Engineer: The target is Protection of telomeres protein 1c (POT1C) from Arabidopsis thaliana, possibly just one domain of it. The site is a surface of strands and loops rich in basic and aromatic side chains, and the binder is an antibody Fv.

Target: MAKKRDSPKLIKIKDAIKLINQEVSLIGIVLEQREPKQCRNNDWICTLRIIDDTYPSPGLTVNVYSRTLEQLPQIKNHDDMILFTRIKMQTFDSGKRVNAACSRWVSSFALFEGEDLILHADEDTSAVFVWDGTDAPPASILAK

Starting design: VH: QLQLQESGPGLVKPSETLSLTCTVSGDSISSSSYYWGWIRQPPGKGLEWIGEIYHSGSTYYNPSLKSRVTISVDTSKNQFSLKLSSVTAADTAVYYCARETVFDNYAGDYWFDYWGQGTLVTVSS VL: SYVLTQPPSVSVAPGQTARITCGGNNIGDDSVHWYQQPPGQAPVVVVFYDEDRPSGIPERFSGSNSGNTATLTISRVEAGDEAVYYCQVWDSSSDHYVFGGGTKLTVL

Modelled complex:
Amino acid sequence: MAKKRDSPKLIKIKDAIKLINQEVSLIGIVLEQREPKQCRNNDWICTLRIIDDTYPSPGLTVNVYSRTLEQLPQIKNHDDMILFTRIKMQTFDSGKRVNAACSRWVSSFALFEGEDLILHADEDTSAVFVWDGTDAPPASILAK
Amino acid sequence: QLQLQESGPGLVKPSETLSLTCTVSGDSISSSSYYWGWIRQPPGKGLEWIGEIYHSGSTYYNPSLKSRVTISVDTSKNQFSLKLSSVTAADTAVYYCARETVFDNYAGDYWFDYWGQGTLVTVSS
Amino acid sequence: SYVLTQPPSVSVAPGQTARITCGGNNIGDDSVHWYQQPPGQAPVVVVFYDEDRPSGIPERFSGSNSGNTATLTISRVEAGDEAVYYCQVWDSSSDHYVFGGGTKLTVL
Repeated sequence: MAKKRDSPKLIKIKDAIKLINQEVSLIGIVLEQREPKQCRNNDWICTLRIIDDTYPSPGLTVNVYSRTLEQLPQIKNHDDMILFTRIKMQTFDSGKRVNAACSRWVSSFALFEGEDLILHADEDTSAVFVWDGTDAPPASILAK
Repeated sequence: QLQLQESGPGLVKPSETLSLTCTVSGDSISSSSYYWGWIRQPPGKGLEWIGEIYHSGSTYYNPSLKSRVTISVDTSKNQFSLKLSSVTAADTAVYYCARETVFDNYAGDYWFDYWGQGTLVTVSS
Repeated sequence: SYVLTQPPSVSVAPGQTARITCGGNNIGDDSVHWYQQPPGQAPVVVVFYDEDRPSGIPERFSGSNSGNTATLTISRVEAGDEAVYYCQVWDSSSDHYVFGGGTKLTVL
């Protein structure tokens, strides 16, 4: 199949945390990255904490999965931004806590260093692209 | 309120099969978020993981026990069970059942968030 | 076989900080879970995934994991913290959980 018919809309973290068991797309500033760990199925995981203007505290925990360590996001600076596409919102700890999962099957991410990417939510809240985290993001997302 | 309760005979003769059941209440054993495990502890000694089962029937077993262990699930009764064959005195222990939850629903890490009270099984002639 | 090494015992005075170690080759690549077992009771998880706490566990329980050592740290130790503490990891080479041998914490 050559292309997606519809792009997922970007939403704010404040709204995403209410959409349990749904796939969402969002962008945030990476505040924290925990050291990568190997999962018992031999995939790799790293755990990020991200924020946006609607949810600056405590932030949203996002677990990012890959087959190899090298495919995980390589966060370089505290203010790096990350775009997630089709991550799944979940609860844990008996429903008391919320996180999100960026699976290697249906989700994707795009990592942007510092101020290299400026997104204007008021101009195009439906603009979304899918990027699997391999190379620099497509020129179309950088223009936004 | 989640509760796990072990049940079964407290005394088993050598060479026979130890059989225990864990009854789960306050949650569904069929949830995709959980494995259901058995852990034992000989008196005065440390914890030893026996194995675990997913609600679909998929299992993991401790390699040192694998030839003697069967874990099964009965979703209609909300129960899972342990059978350990050919027991000896070395199998005398407190047996715990426990729920194993993941950090998230993908291939993340698992940890045992709820434990039963434990039941002592003595293997003796 | 993957072996987790814990000291058999640790003693601290009330109000002080206890540090309980769990040694394993490259354990920093694994997620470490910590269980408290008070005398005569079932284990209770106090730290999971290296450093996270379940709801209801006081903030004075914390964890870290890097290199070859994971550490459970209990600050402002109370008499009620006397227990045996176990670390746990998944051994992916043989697909099974391994517990450490346990550390008995004594509050003097």

Analyst: Every structure and outcome here comes from a computational prediction, with no assay behind it. H: and L: mark the binder's heavy and light chains, target residues have no prefix, and numbering is sequential along each chain.

Engineer: Round one is H:N105Q, in CDR-H3. What happens?

Analyst: Predicted binding is about the same, so the start remains the running best. The asparagine only grazes Q90. Glutamine, one carbon longer and still neutral, brushes K88 as well but takes no firm hold of either.

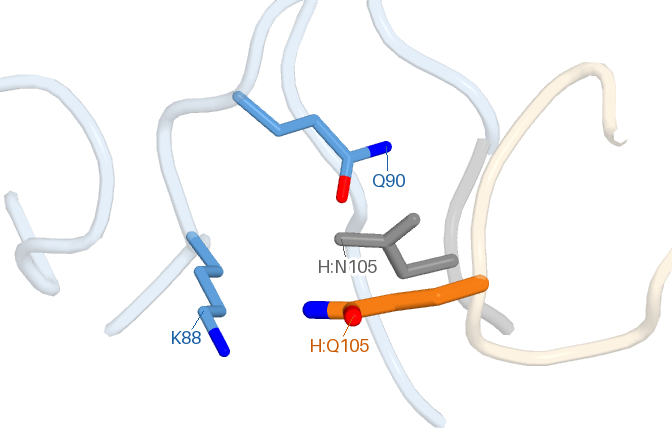
H:N105Q beside K88 and Q90, with the old side chain gray, the new one orange and target residues blue. These views use one predicted model apiece and draw its polar contacts as dashes; the discussion ignores those that don't recur across predictions.

Engineer: And H:N105E, at the same position?

Analyst: Predicted binding is stronger, and this becomes the running best. In place of the faint touch on Q90, glutamate lies against K88 and forms a salt bridge with it. Glutamine has similar reach and brings no gain, so the negative charge is the likely reason.

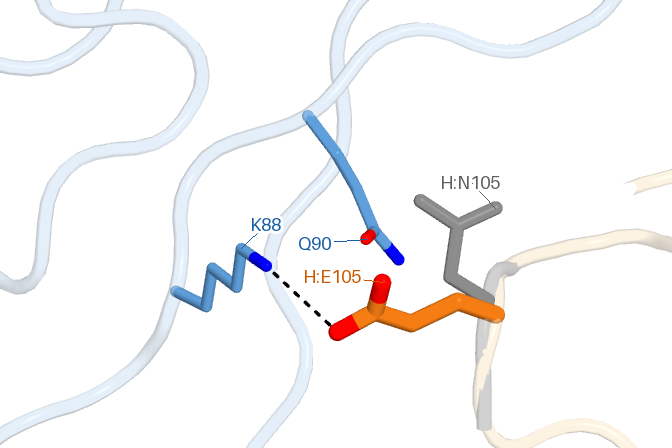
H:N105E with K88 and Q90.

Engineer: What does L:W90Y do in CDR-L3?

Analyst: It makes the design far less likely to bind, by the model, and is dropped. The tryptophan rests against R40, whereas the tyrosine variant cannot be placed reliably on the target. R40 also pairs with H:E52 and H:E100, so the broad indole may complete a pocket that a smaller ring cannot.

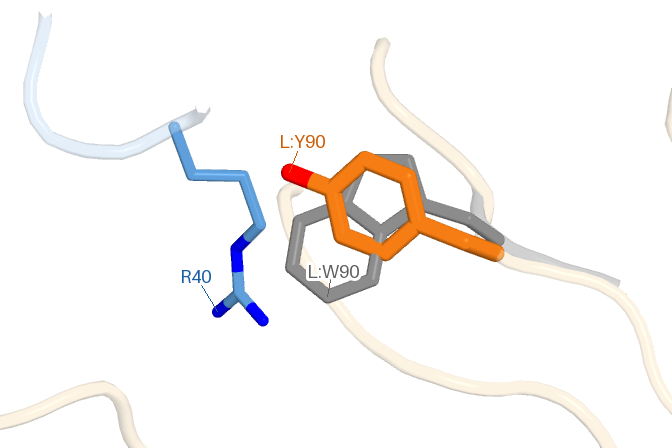
L:W90Y near R40, with the old binder laid onto the new pose.

Engineer: Round four is L:D29H, in CDR-L1. How does it compare?

Analyst: It comes out about level with the running best and is not kept. Both residues hydrogen-bond to Q38 backbone to backbone, which needs no particular side chain. Histidine adds packing against W44, with no clear predicted benefit.

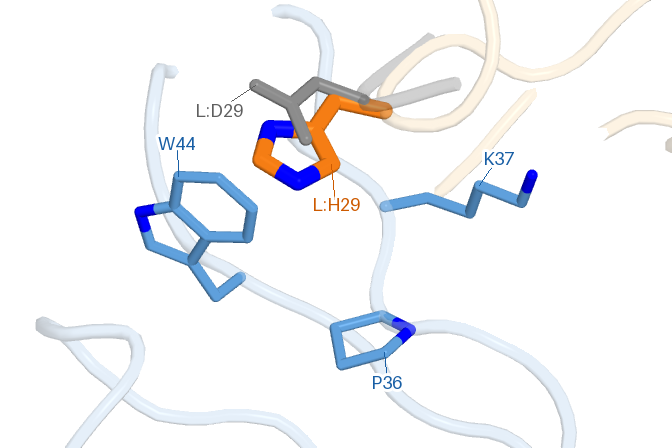
L:D29H with P36, K37 and W44.

Engineer: What about L:D29F?

Analyst: Again predicted binding hardly moves, so the aspartate stays. Phenylalanine preserves the backbone bond to Q38 and reaches W44, but a purely hydrophobic ring there is apparently not enough.

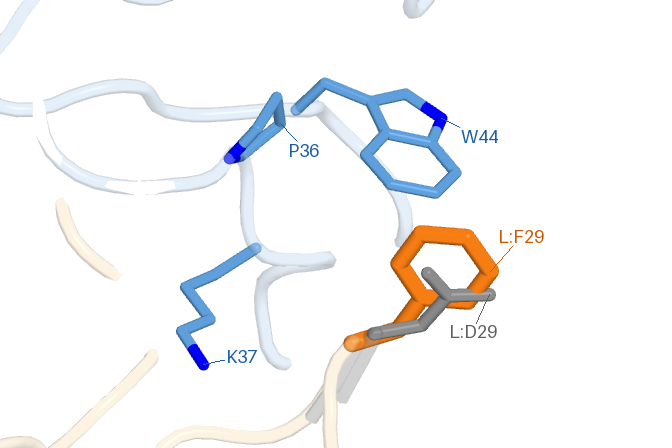
L:D29F with P36, K37 and W44.

Engineer: And L:D29Y?

Analyst: That design is slightly more likely to bind, by the model, and the mutation joins H:N105E in the running best. Tyrosine keeps the Q38 bond and sits against W44. Histidine and phenylalanine do so too, so these contacts don't explain its small edge.

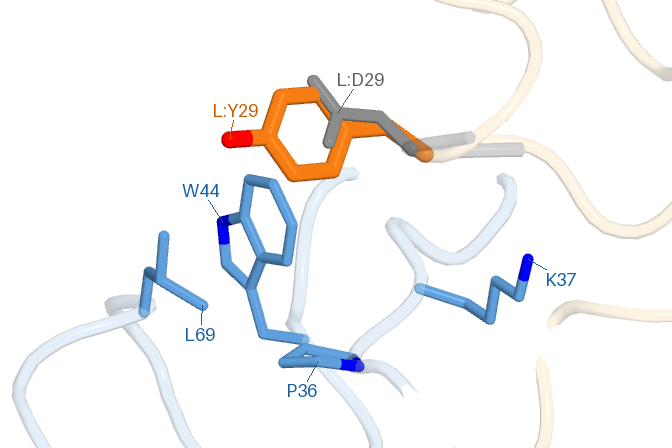
L:D29Y with P36, K37, W44 and L69.

Engineer: Round seven combines H:E105Y/H:Y106M in CDR-H3. What is the result?

Analyst: Predicted binding weakens, and neither mutation is kept. H:Y105 gives up the K88 salt bridge and finds no lasting partner. H:M106 still meets Y65 and S103, but lacks the old ring's contact with A101. Losing the charge pair plausibly hurts, given round two, though the paired mutations cannot be judged separately.

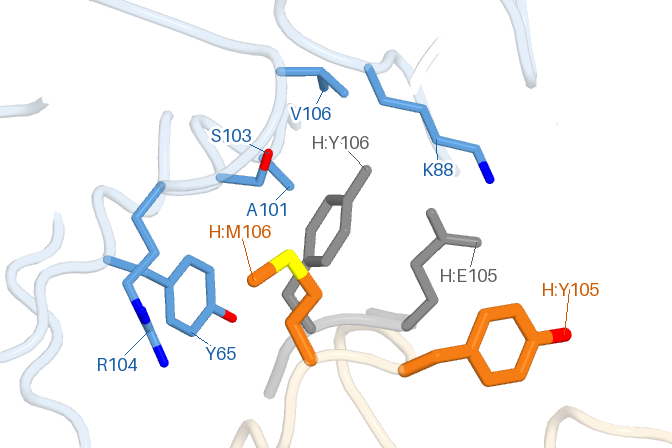
H:E105Y/H:Y106M with Y65, K88, A101 and S103 among the surrounding residues.

Engineer: How does H:V102N/H:D104K fare, in the same loop?

Analyst: By the model it is less likely to bind, so the running best stands. H:D104 hydrogen-bonds to N63, Y65 and Q90; lysine loses those bonds and lies along Q90, T91 and F92. The salt bridge from H:E105 to K88 also disappears. H:N102 merely skims F92, where valine had no stable contact. A long cation probably suits this polar patch poorly, but its effect is not isolated.

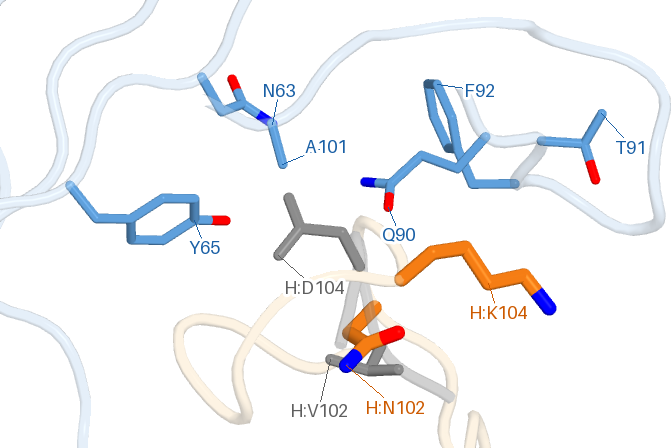
H:V102N/H:D104K with N63, Y65, Q90, T91, F92 and A101.

Engineer: Round nine is L:W90E. What does the model say?

Analyst: Predicted binding is far weaker, and tryptophan stays. Its packing on R40 gives way to a complex too uncertain to read. Glutamate could in principle pair with arginine, yet it fares badly just as tyrosine does, suggesting that the large, flat surface is what matters.

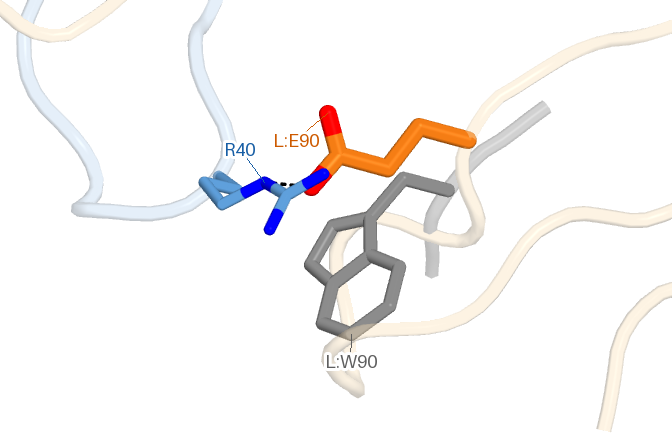
L:W90E with R40.

Engineer: What comes of H:V102T/L:D30K, in CDR-H3 and CDR-L1?

Analyst: Far stronger predicted binding, and both mutations enter the running best. The contacts offer little explanation. H:T102 just brushes F92, where valine had no steady partner, and L:K30 keeps the backbone hydrogen bond to K37 that aspartate made. An effect on loop shape is conceivable, but neither mutation can take the credit alone.

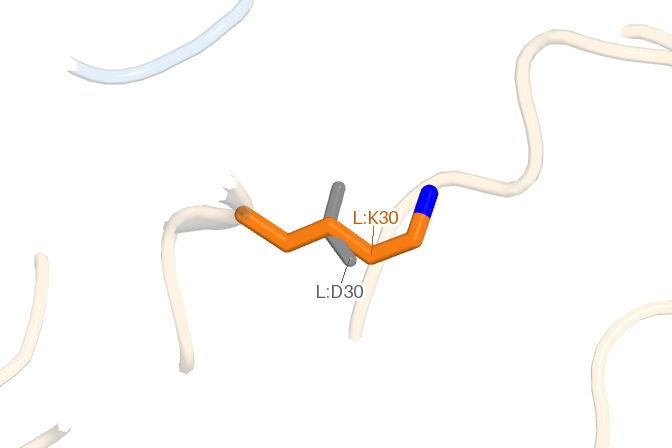
L:D30K, with no target residue close enough to be drawn.

Engineer: Round eleven is H:F103Y/H:Y110S, both in CDR-H3. How does it go?

Analyst: The design is less likely to bind, by the model, and is set aside. H:F103 nestles against I45, N63 and F92, with a backbone hydrogen bond to N99. Tyrosine retains only the F92 packing, and the backbone bond shifts to Q90. Meanwhile H:S110 scarcely reaches R40, which the old ring leaned on. An ill-fitting hydroxyl, the lost cover on R40, or both could be responsible.

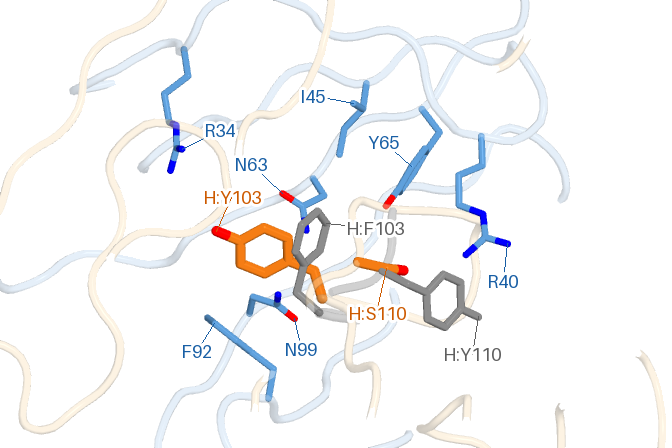
H:F103Y/H:Y110S with target residues including R40, I45, N63, F92 and N99.

Engineer: And H:Y110R/L:K30D?

Analyst: Predicted binding is far weaker, so the running best is unchanged. Beforehand, H:Y110 lies against R40 and L:K30 has its backbone bond to K37; afterwards, no dependable arrangement emerges. The new arginine may repel R40, but the pair also undoes part of round ten, so the cause is unsettled.

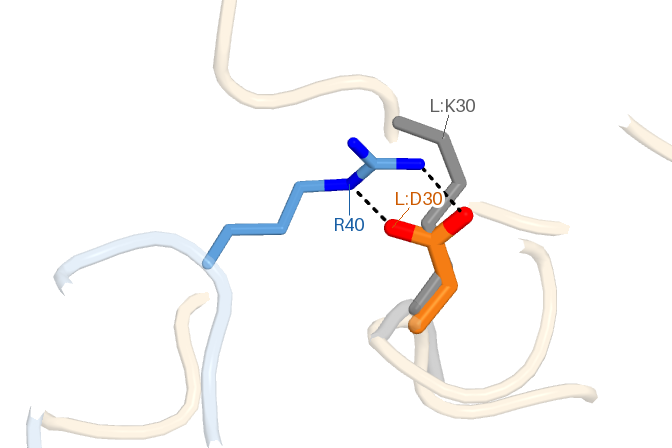
L:K30D with R40 drawn and the old binder laid onto the new pose.

Engineer: What does L:D52Q do in CDR-L2?

Analyst: It weakens predicted binding and is not carried forward. Aspartate forms a salt bridge with R34, while neutral glutamine hydrogen-bonds to R97 instead. L:D50 picks up a bridge to R34, but the packing of L:E51 on R34 and of L:F48 on F92 is lost. The acid seems to help seat this loop.

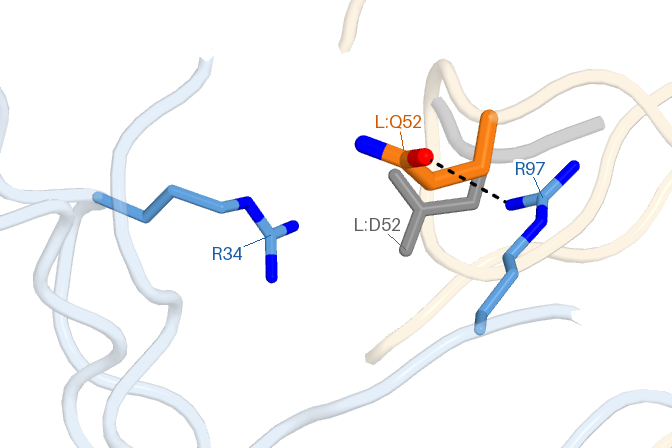
L:D52Q with R34 and R97.

Engineer: How about H:A107F, in CDR-H3?

Analyst: The design is about as likely to bind as before, by the model, so alanine stays. Alanine hardly meets Y65, whereas phenylalanine presses against I45 and Y65 and adds a backbone bond to Y65. Elsewhere, H:E105 loses its packing on K88 and L:S92 its hydrogen bond to N42, so gains and losses may cancel.

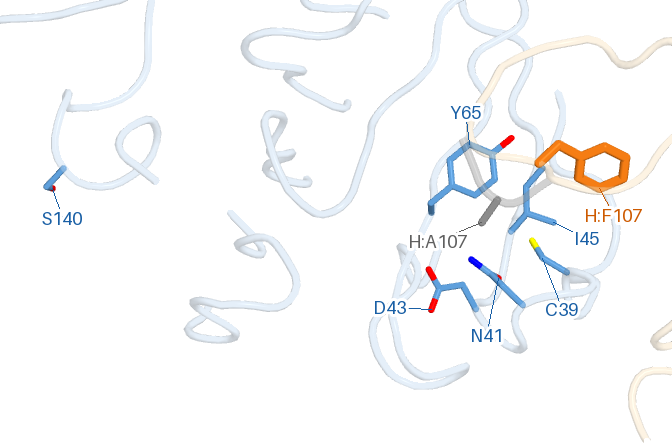
H:A107F with neighbours including C39, N41, I45 and Y65.

Engineer: Which design ranks highest overall?

Analyst: The one carrying H:V102T/H:N105E/L:D29Y/L:D30K. Its predicted binding is far stronger than the start's, and its interface is modelled with confidence.

Final design: VH: QLQLQESGPGLVKPSETLSLTCTVSGDSISSSSYYWGWIRQPPGKGLEWIGEIYHSGSTYYNPSLKSRVTISVDTSKNQFSLKLSSVTAADTAVYYCARETTFDEYAGDYWFDYWGQGTLVTVSS VL: SYVLTQPPSVSVAPGQTARITCGGNNIGYKSVHWYQQPPGQAPVVVVFYDEDRPSGIPERFSGSNSGNTATLTISRVEAGDEAVYYCQVWDSSSDHYVFGGGTKLTVL

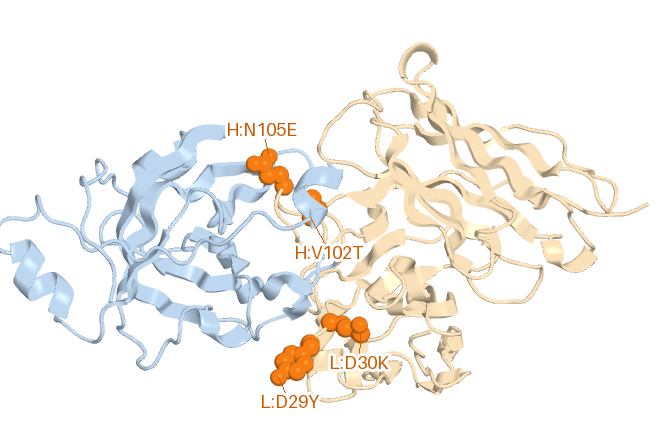
The whole final complex, with the target pale blue, the binder pale orange and side chains that differ from the start as orange spheres.

Engineer: So what does this target want from a binder?

Analyst: The predictions favor acids facing its basic residues: H:E105 at K88, L:D52 and L:E51 at R34, L:D50 at K37, and H:E52 and H:E100 at R40. Single mutations support H:E105 and L:D52; the others rest on modelled contacts. Around R40 they also favor broad aromatics, above all L:W90 and probably H:Y110.

On the face around N63, Y65 and F92, they favor rings at H:F103 and H:Y106 and a short hydrogen-bond acceptor at H:D104, though that evidence comes from paired mutations. Tyrosine at L:29 helps slightly, and H:T102 with L:K30 helps greatly as a pair, for unclear reasons.

They argue against replacing L:W90, even with an acid, and against neutralizing L:D52 or H:E105. More tentatively, they disfavor positive charge at H:104 or H:110. Extra packing alone, as with phenylalanine at L:29 or H:107, does not ensure stronger predicted binding.